# Tuning an antibody Fv against a DUF3553 protein

The target is a DUF3553 domain-containing protein from Bacillota.

Target sequence: MLDHTEIKKGDRVRHRLFGKGTVTDTLSLGDDTVVTIEFDSGVTKKLCVVVSDLEYADDMPEQKNS

Starting Fv, with VH and VL each numbered sequentially: VH: QVQLVQSGAEVKKPGSSVKVSCKASGGIFSDQVLHWVRQAPGQGLEYLGYIFPFEDYTNYNEKFKGRVTITADKSTSTAYMELSSLRSEDTAVYYCARLTSFSSEPGGGYWGQGTMVTVSS VL: DVVMTQSPLSLPVTLGQPASISCRSSQSLLKSDGDTYLYWFQQRPGQSPRRLIYKVSNRDSGVPDRFSGSGSGTDFTLKISRVEAEDVGVYYCMQAAHGPLTFGQGTKLEIK

Backbone model:
Amino acid sequence: MLDHTEIKKGDRVRHRLFGKGTVTDTLSLGDDTVVTIEFDSGVTKKLCVVVSDLEYADDMPEQKNS
Amino acid sequence: QVQLVQSGAEVKKPGSSVKVSCKASGGIFSDQVLHWVRQAPGQGLEYLGYIFPFEDYTNYNEKFKGRVTITADKSTSTAYMELSSLRSEDTAVYYCARLTSFSSEPGGGYWGQGTMVTVSS
Amino acid sequence: DVVMTQSPLSLPVTLGQPASISCRSSQSLLKSDGDTYLYWFQQRPGQSPRRLIYKVSNRDSGVPDRFSGSGSGTDFTLKISRVEAEDVGVYYCMQAAHGPLTFGQGTKLEIK
Repeated sequence: MLDHTEIKKGDRVRHRLFGKGTVTDTLSLGDDTVVTIEFDSGVTKKLCVVVSDLEYADDMPEQKNS
Repeated sequence: QVQLVQSGAEVKKPGSSVKVSCKASGGIFSDQVLHWVRQAPGQGLEYLGYIFPFEDYTNYNEKFKGRVTITADKSTSTAYMELSSLRSEDTAVYYCARLTSFSSEPGGGYWGQGTMVTVSS
Repeated sequence: DVVMTQSPLSLPVTLGQPASISCRSSQSLLKSDGDTYLYWFQQRPGQSPRRLIYKVSNRDSGVPDRFSGSGSGTDFTLKISRVEAEDVGVYYCMQAAHGPLTFGQGTKLEIK
């Protein structure tokens, strides 16, 4: 499962119900992280990593050049 | 704009409980993390815990675990902090606050006006 | 728990002069996302605290540009380039990299 201490903006993730999406923002709670995810479906959600069933997607990582 | 309005001051006897409310306005309550912090007279800030109302997810500072309960009512946009088995050392101003924010929403950092809780015989 | 240590605890300053407040953490506040989770709050006499700086160096809306934050890892500094009468109060650093969130002891800034 995802490590809330390592998840970051730009990460590709998969949710069982919402499908694949991209992390667009994070908010640290210290013991958890809330992530904003823009799903490929067009929906945006804010989820706590520790209690959400998120996985890294098997998509290629984003390009590191701007 | 975001506002956090807390319930009024309370005077309590040792061994009792107090429940402080924090009503939020502006923004979406359920996807905002609310923290609770207290400050004894003339002292610094002490962290109690948080709630993320959308997932009803809470975590407490171990120092207060077993005595503190944080809840939220999404229908009224109100969070609550209850502290039980009160002692004189619990005399403090209790704040609800949005301590951290998303980078896409840089206007965070709002605190309620505080609620004085006095514990005396 | 991560210990946050501020110095000085009392800071008398002449109006118009600079002020500098140090904050040190017992653990690095840098997370794998590349951000450092160090925050500064100001509490004026008789008021609730307000946030001045988020993630080391970013000023909140409405905070004068005479306030600046810097630092990395475990060592951080809040600077006021030219102290004004309205700056009187207590300044707290806070970390949000590790649970539970923890605050420094506070630095009381006074006009001498």

All structures and outcomes here are computational predictions, not measurements.

## 1. VH S104Y and VL A96Y

Problem: VH S104 hydrogen-bonds to target D25 through both side chain and backbone, and the VL A96 backbone bonds to target S28. What is the expected binding outcome of tyrosine at both positions?

Solution: Probably much diminished binding. The candidate cannot be placed reliably on the target. One or both rings may be too large for these close polar contacts. The starting design remains the incumbent.

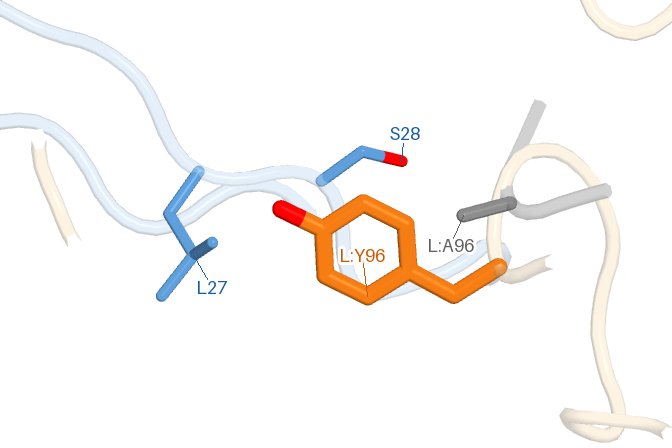
VL A96Y near target L27 and S28, with the old side chain gray, the new one orange and target residues blue. In every panel, a dashed line is a polar contact in that particular model; the text follows the consensus of the predictions, so the two can differ.

## 2. VH D31I

Problem: VH D31 rests against target K46. Could isoleucine here weaken the interaction?

Solution: Unlikely; predicted binding stays similar. Isoleucine also meets target K46, suggesting that the negative charge is dispensable in this setting. The incumbent stays.

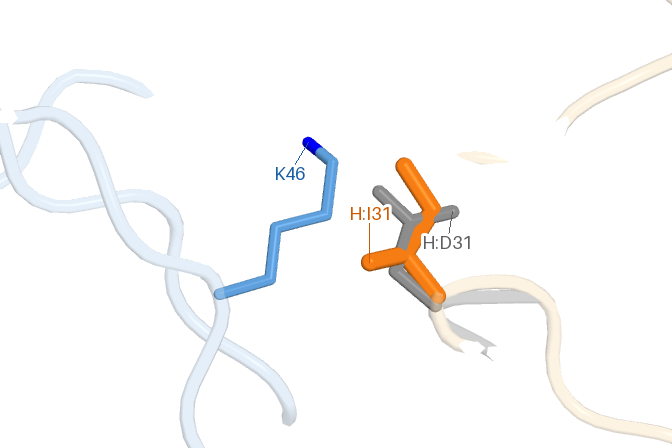
VH D31I beside target K46.

## 3. VH E55R/T100E and VL S32T/L101V

Problem: VH E55 hydrogen-bonds to target S52 and the C48 backbone, while VH T100 touches target L27 and bonds to the S28 backbone. VL S32 meets target E6, and VL L101 grazes target L29 and G30. Are these mutations enhancing, neutral or detrimental for affinity?

Solution: Detrimental, by prediction. VL T32 bonds to the target T5 backbone, but both VH positions lose their hydrogen bonds, with the arginine only brushing target F18. Those losses plausibly outweigh the gain.

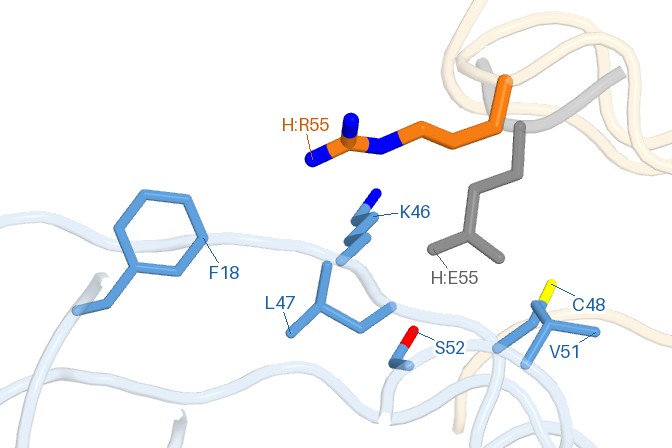
VH E55R with target F18, L47, C48 and S52.

## 4. VH F102Y and VL H98L

Problem: VH F102 lies across target D25, T26, L27, V34 and K46, whereas VL H98 hardly reaches target G30. What should tyrosine and leucine do to binding?

Solution: Probably leave it unchanged. Tyrosine covers nearly the same patch, apparently standing in for the original ring, and leucine stays peripheral. Neither is kept.

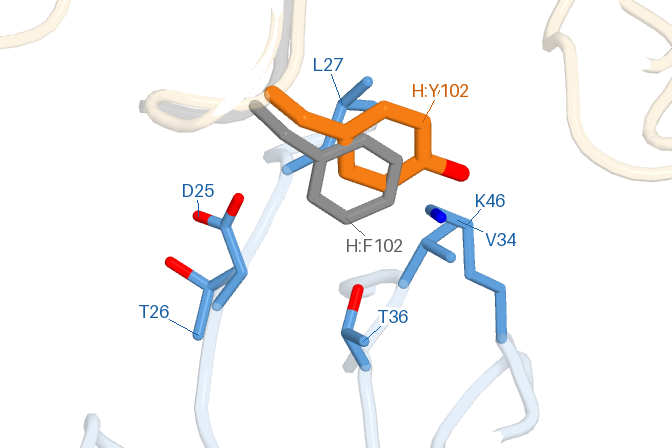
VH F102Y among target D25, L27, V34 and K46.

## 5. VL Y37K

Problem: VL Y37 sits against target S28. Could lysine weaken the interaction?

Solution: Unlikely; modelled binding is about the same. Lysine keeps that contact, so this pose does not seem to need a ring here. The incumbent holds.

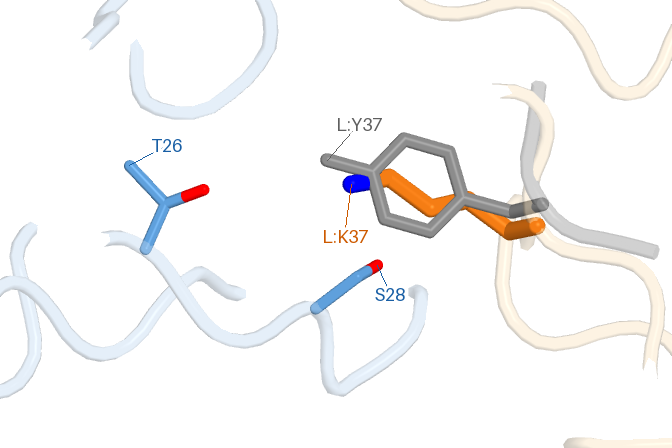
VL Y37K beside target T26 and S28.

## 6. VH E55R/S103F

Problem: VH E55 engages target L47, C48 and S52, and VH S103 hydrogen-bonds to target D25. Is this pair of mutations enhancing, neutral or detrimental?

Solution: Predicted to be detrimental. Arginine finds no stable partner, phenylalanine only skims target D25, and neighboring VH S104 loses its bonds to that aspartate too. Disrupting both polar anchors is the likely cost, though their shares cannot be separated.

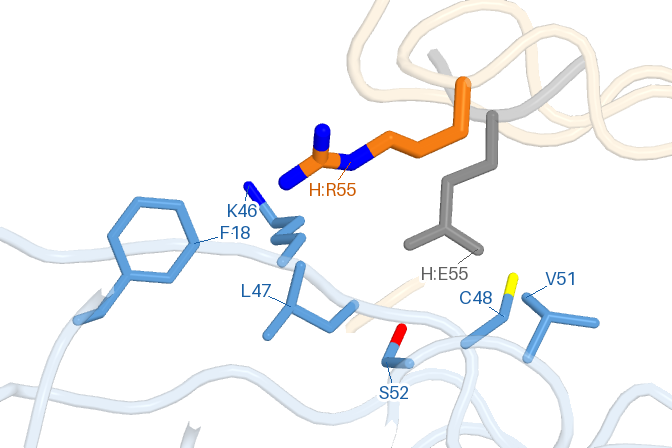
VH E55R near target F18, L47, C48 and S52.

## 7. VH S103H

Problem: VH S103 holds target D25 with both its hydroxyl and its backbone. What is the expected outcome of histidine?

Solution: Probably unchanged binding. The side-chain bond disappears but the backbone bond survives, which suggests the hydroxyl is optional. The incumbent keeps its serine.

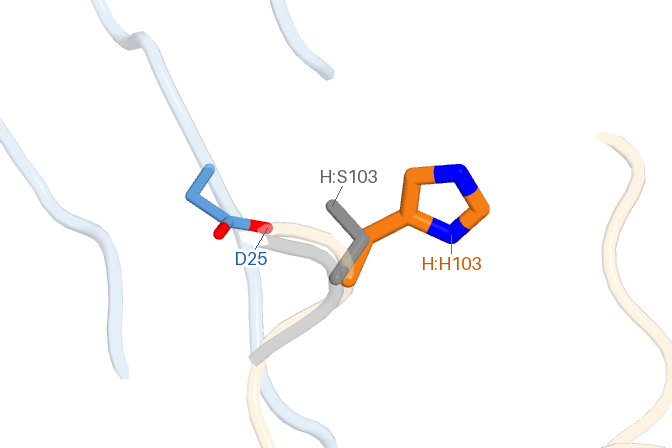
VH S103H beside target D25.

## 8. VH F102Y and VL G99S

Problem: VH F102 covers the patch around target L27 and V34, and VL G99 lightly touches target G30 and D31. Could tyrosine and serine weaken the interaction?

Solution: Unlikely; it is expected to stay similar. Tyrosine again preserves most contacts, and serine settles against target G30 and D31. The added contact brings no evident advantage, so the incumbent stands.

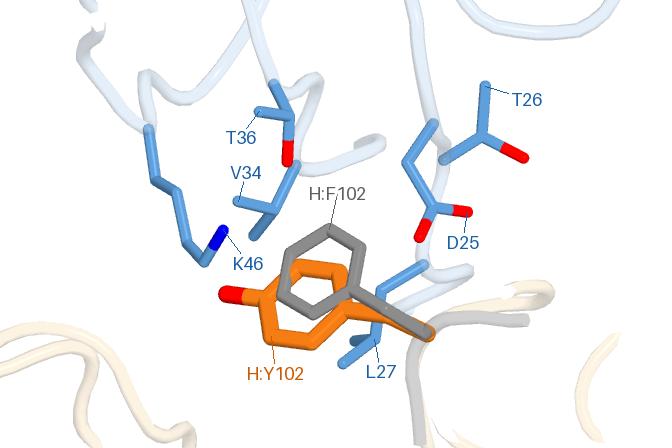
VH F102Y with target D25, T26, L27, V34 and K46.

## 9. VH F102V

Problem: The VH F102 ring spans target strand residues D25, T26, L27, V34 and K46. Is the smaller valine enhancing, neutral or detrimental?

Solution: Enhancing, in the prediction, and this candidate becomes the incumbent. Valine makes no consistent target contact, so local packing does not explain the gain. Elsewhere, VH E55 reaches target V51, VL S32 bonds to the target T5 backbone and VL D33 to target T26, while VH Y50 releases target D31. A shifted pose may be responsible.

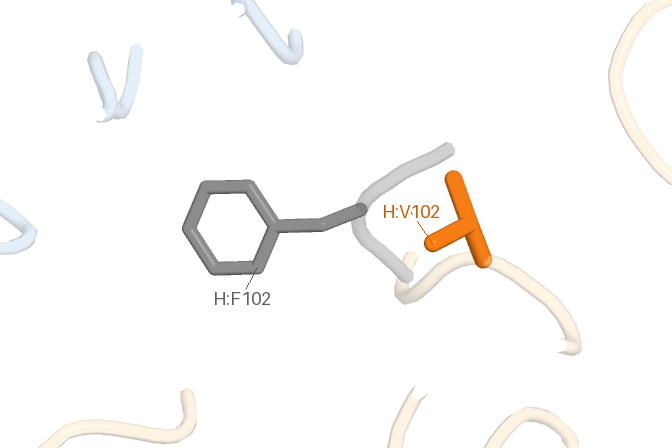
VH F102V, with the old binder overlaid on the new pose and no target residue near enough to draw.

## 10. VL Y37T

Problem: In the new incumbent, VL Y37 lies against target L27 and S28 and hydrogen-bonds to the T26 and S28 backbones. What outcome is expected from threonine?

Solution: Probably diminished binding. Threonine retains only the packing against target S28, and VL D33 loses hold of target T26. The shorter side chain likely cannot reach the backbone that tyrosine engages in this pose.

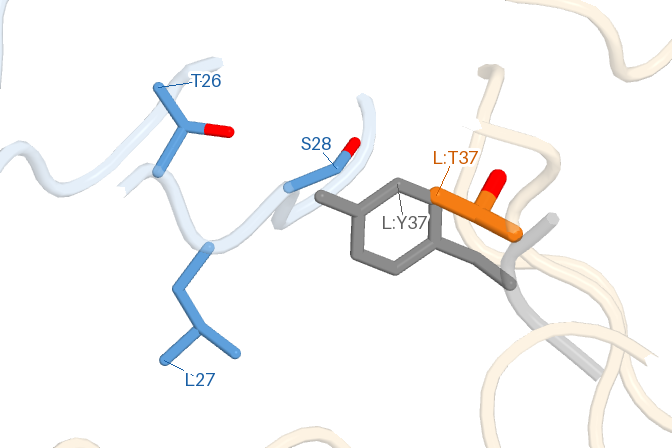
VL Y37T alongside target T26, L27 and S28.

## 11. VH D31E and VL D35N

Problem: VH D31 contacts target K46, and VL D35 grazes target K9 and T26. Could these conservative mutations weaken the interaction?

Solution: Yes, they are predicted to weaken it. Glutamate only brushes target K45 and K46, and asparagine no longer reaches target K9. Looser packing or the loss of a charge near lysine may contribute, but such faint contacts explain little.

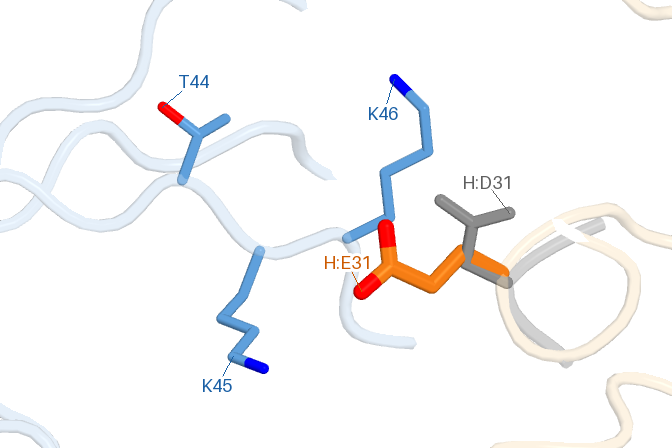
VH D31E near target T44, K45 and K46.

## 12. VH D31Y/S101G and VL Y37F/K55S

Problem: VH D31 meets target K46, VL Y37 bonds to the target T26 and S28 backbones, and VH S101 and VL K55 both skim target L27. Is the combination enhancing, neutral or detrimental?

Solution: Strongly detrimental, as modelled. VH Y31 lies against target K45 and K46, but VL F37 has no hydroxyl for the backbone bonds, and VL S55 loses contact. As with VL Y37T, VL D33 also releases target T26. That parallel implicates the missing tyrosine without excluding the other mutations.

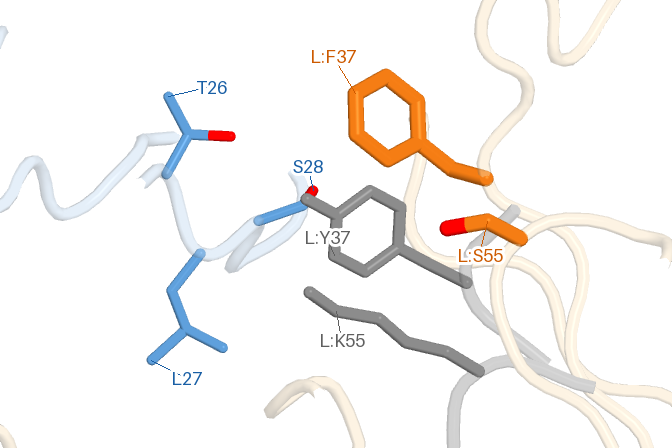
VL Y37F/K55S with target T26, L27 and S28.

## 13. VH Y50F/F52M and VL D35N/G99Y

Problem: VH Y50 touches target L29, and VH F52 lies along target K46, L47 and C48. VL D35 is marginal, while the VL G99 backbone bonds to target D31. What binding outcome is expected?

Solution: Probably a large loss. No dependable pose emerges, so there are no new contacts to interpret. Removing the ring at VH 52 or crowding VL 99 are possible causes.

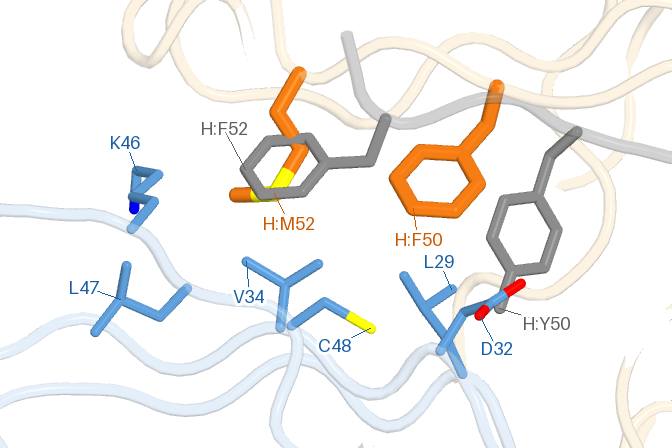
VH Y50F/F52M with target L29, V34, K46 and C48.

## 14. VH F52L/E55R

Problem: VH F52 and E55 both press against target L47 and C48, with the glutamate adding hydrogen bonds. Could leucine and arginine weaken the interaction?

Solution: Yes, the predicted weakening is severe, and the binding pose is uncertain. Every candidate carrying VH E55R has fared worse, perhaps because arginine is too long and cannot accept the same hydrogen bonds, although none tests it alone.

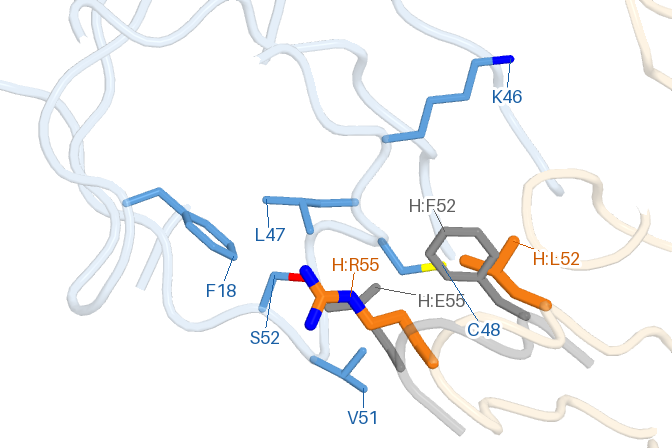
VH F52L/E55R near target K46, L47, C48 and S52.

## 15. VH E55Q/S101T/V102F and VL D33N

Problem: VH E55 bonds to target C48 and S52, VH S101 grazes target L27, VH V102 has no stable partner, and VL D33 bonds to target T26. Is this set enhancing, neutral or detrimental?

Solution: Predicted to be enhancing, and all four mutations enter the incumbent. VH Q55 keeps glutamate's hydrogen bonds without its charge, VH T101 stays peripheral, and the restored VH F102 covers its former patch. VL N33 engages a target loop, touching E6 and bonding to the T5 and I7 backbones. Holding that loop and the strands together may explain the gain, but no single mutation can take credit.

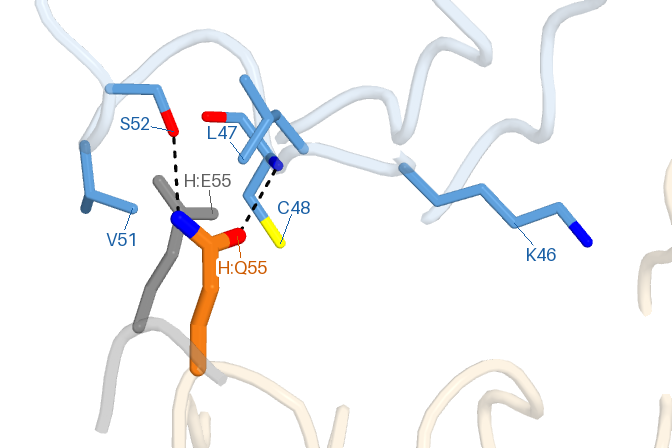
VH E55Q with target L47, C48 and S52.

## 16. VH F52Y and VL A97V/G99L/L101W

Problem: VH F52 nestles against target V34, K46 and C48. The three VL residues only skim the target loop from L29 to D31. What is the expected outcome of enlarging all four?

Solution: Probably much diminished binding, despite new contacts. VH Y52 bonds to the target K46 backbone, VL L99 meets target D31, and VL W101 meets target S28 and L29. However, VL residues 31 to 33 lose contacts with target T5 and I7. The added bulk may lever them away.

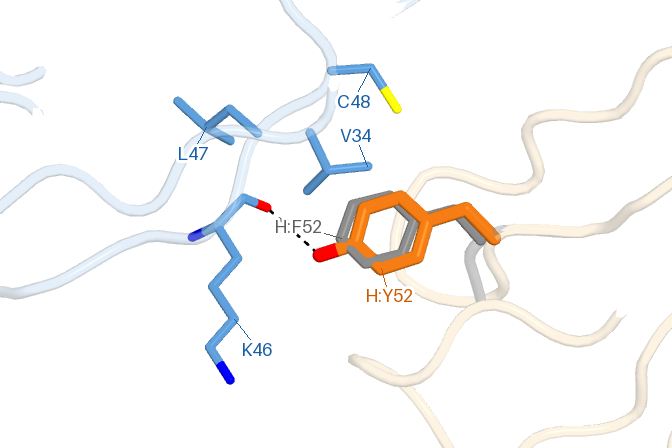
VH F52Y among target V34, K46, L47 and C48.

## 17. VH N59S and VL Y37E

Problem: VH N59 touches and hydrogen-bonds to target D31. In this incumbent, VL Y37 simply rests against target S28. Could serine and glutamate weaken the interaction?

Solution: Unlikely; they are predicted to strengthen it, and both are kept. Serine preserves the hydrogen bond, and glutamate preserves the packing. VH F52 gains contact with target L47 and VH T100 with target L27, though VH D31 loses a salt bridge to target K46. Tyrosine may be replaceable because it makes no backbone bonds here, but the contacts do not clearly explain the improvement.

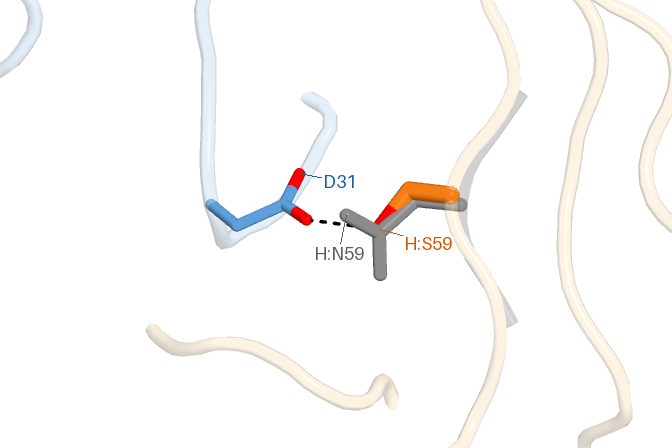
VH N59S beside target D31.

## What this target wants from a binder

Candidate 17 is the best overall, with a confidently modelled interface and far better predicted binding than the start. It carries VH E55Q/N59S/S101T and VL D33N/Y37E.

Final Fv: VH: QVQLVQSGAEVKKPGSSVKVSCKASGGIFSDQVLHWVRQAPGQGLEYLGYIFPFQDYTSYNEKFKGRVTITADKSTSTAYMELSSLRSEDTAVYYCARLTTFSSEPGGGYWGQGTMVTVSS VL: DVVMTQSPLSLPVTLGQPASISCRSSQSLLKSNGDTELYWFQQRPGQSPRRLIYKVSNRDSGVPDRFSGSGSGTDFTLKISRVEAEDVGVYYCMQAAHGPLTFGQGTKLEIK

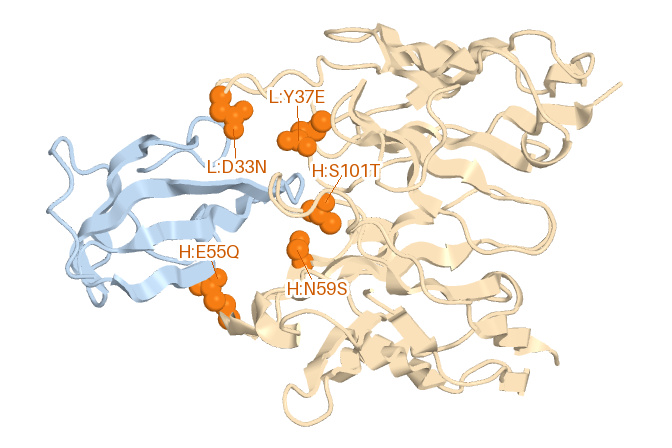
The final complex, with the target pale blue, the binder pale orange and side chains that differ from the start as orange spheres.

The predictions favor aromatic packing bordered by well-placed hydrogen bonds. VH F52 covers target V34 and K46 to C48, flanked by VH Y50 on target L29 and VH Y57 on target V51. VH 55 suits glutamine or glutamate, which can bond to target S52 and the C48 backbone. A small polar residue at VH 59 serves target D31.

Along the target strand from D25 to S28, the favored residues are compact and polar at VH T100, S103 and S104, although histidine is tolerated at 103. VH 102 accepts phenylalanine or tyrosine over target L27 and V34, yet valine's success shows that a ring is optional.

On VL, the best design uses N33 to hold the target loop from T5 to I7, and the backbone of the small A96 to reach target S28 and G30. VL 37 depends on context: tyrosine is favored when it bonds to the target backbone, while lysine or glutamate can serve when it merely touches target S28.

The predictions argue against arginine at VH 55, replacing VH F52, and bulky residues at VH 104 or VL 96, 99 and 101. These warnings all come from combined mutations, so each is tentative. Overall, they favor preserving the hydrogen bonds across the interface over adding bulk for extra contact.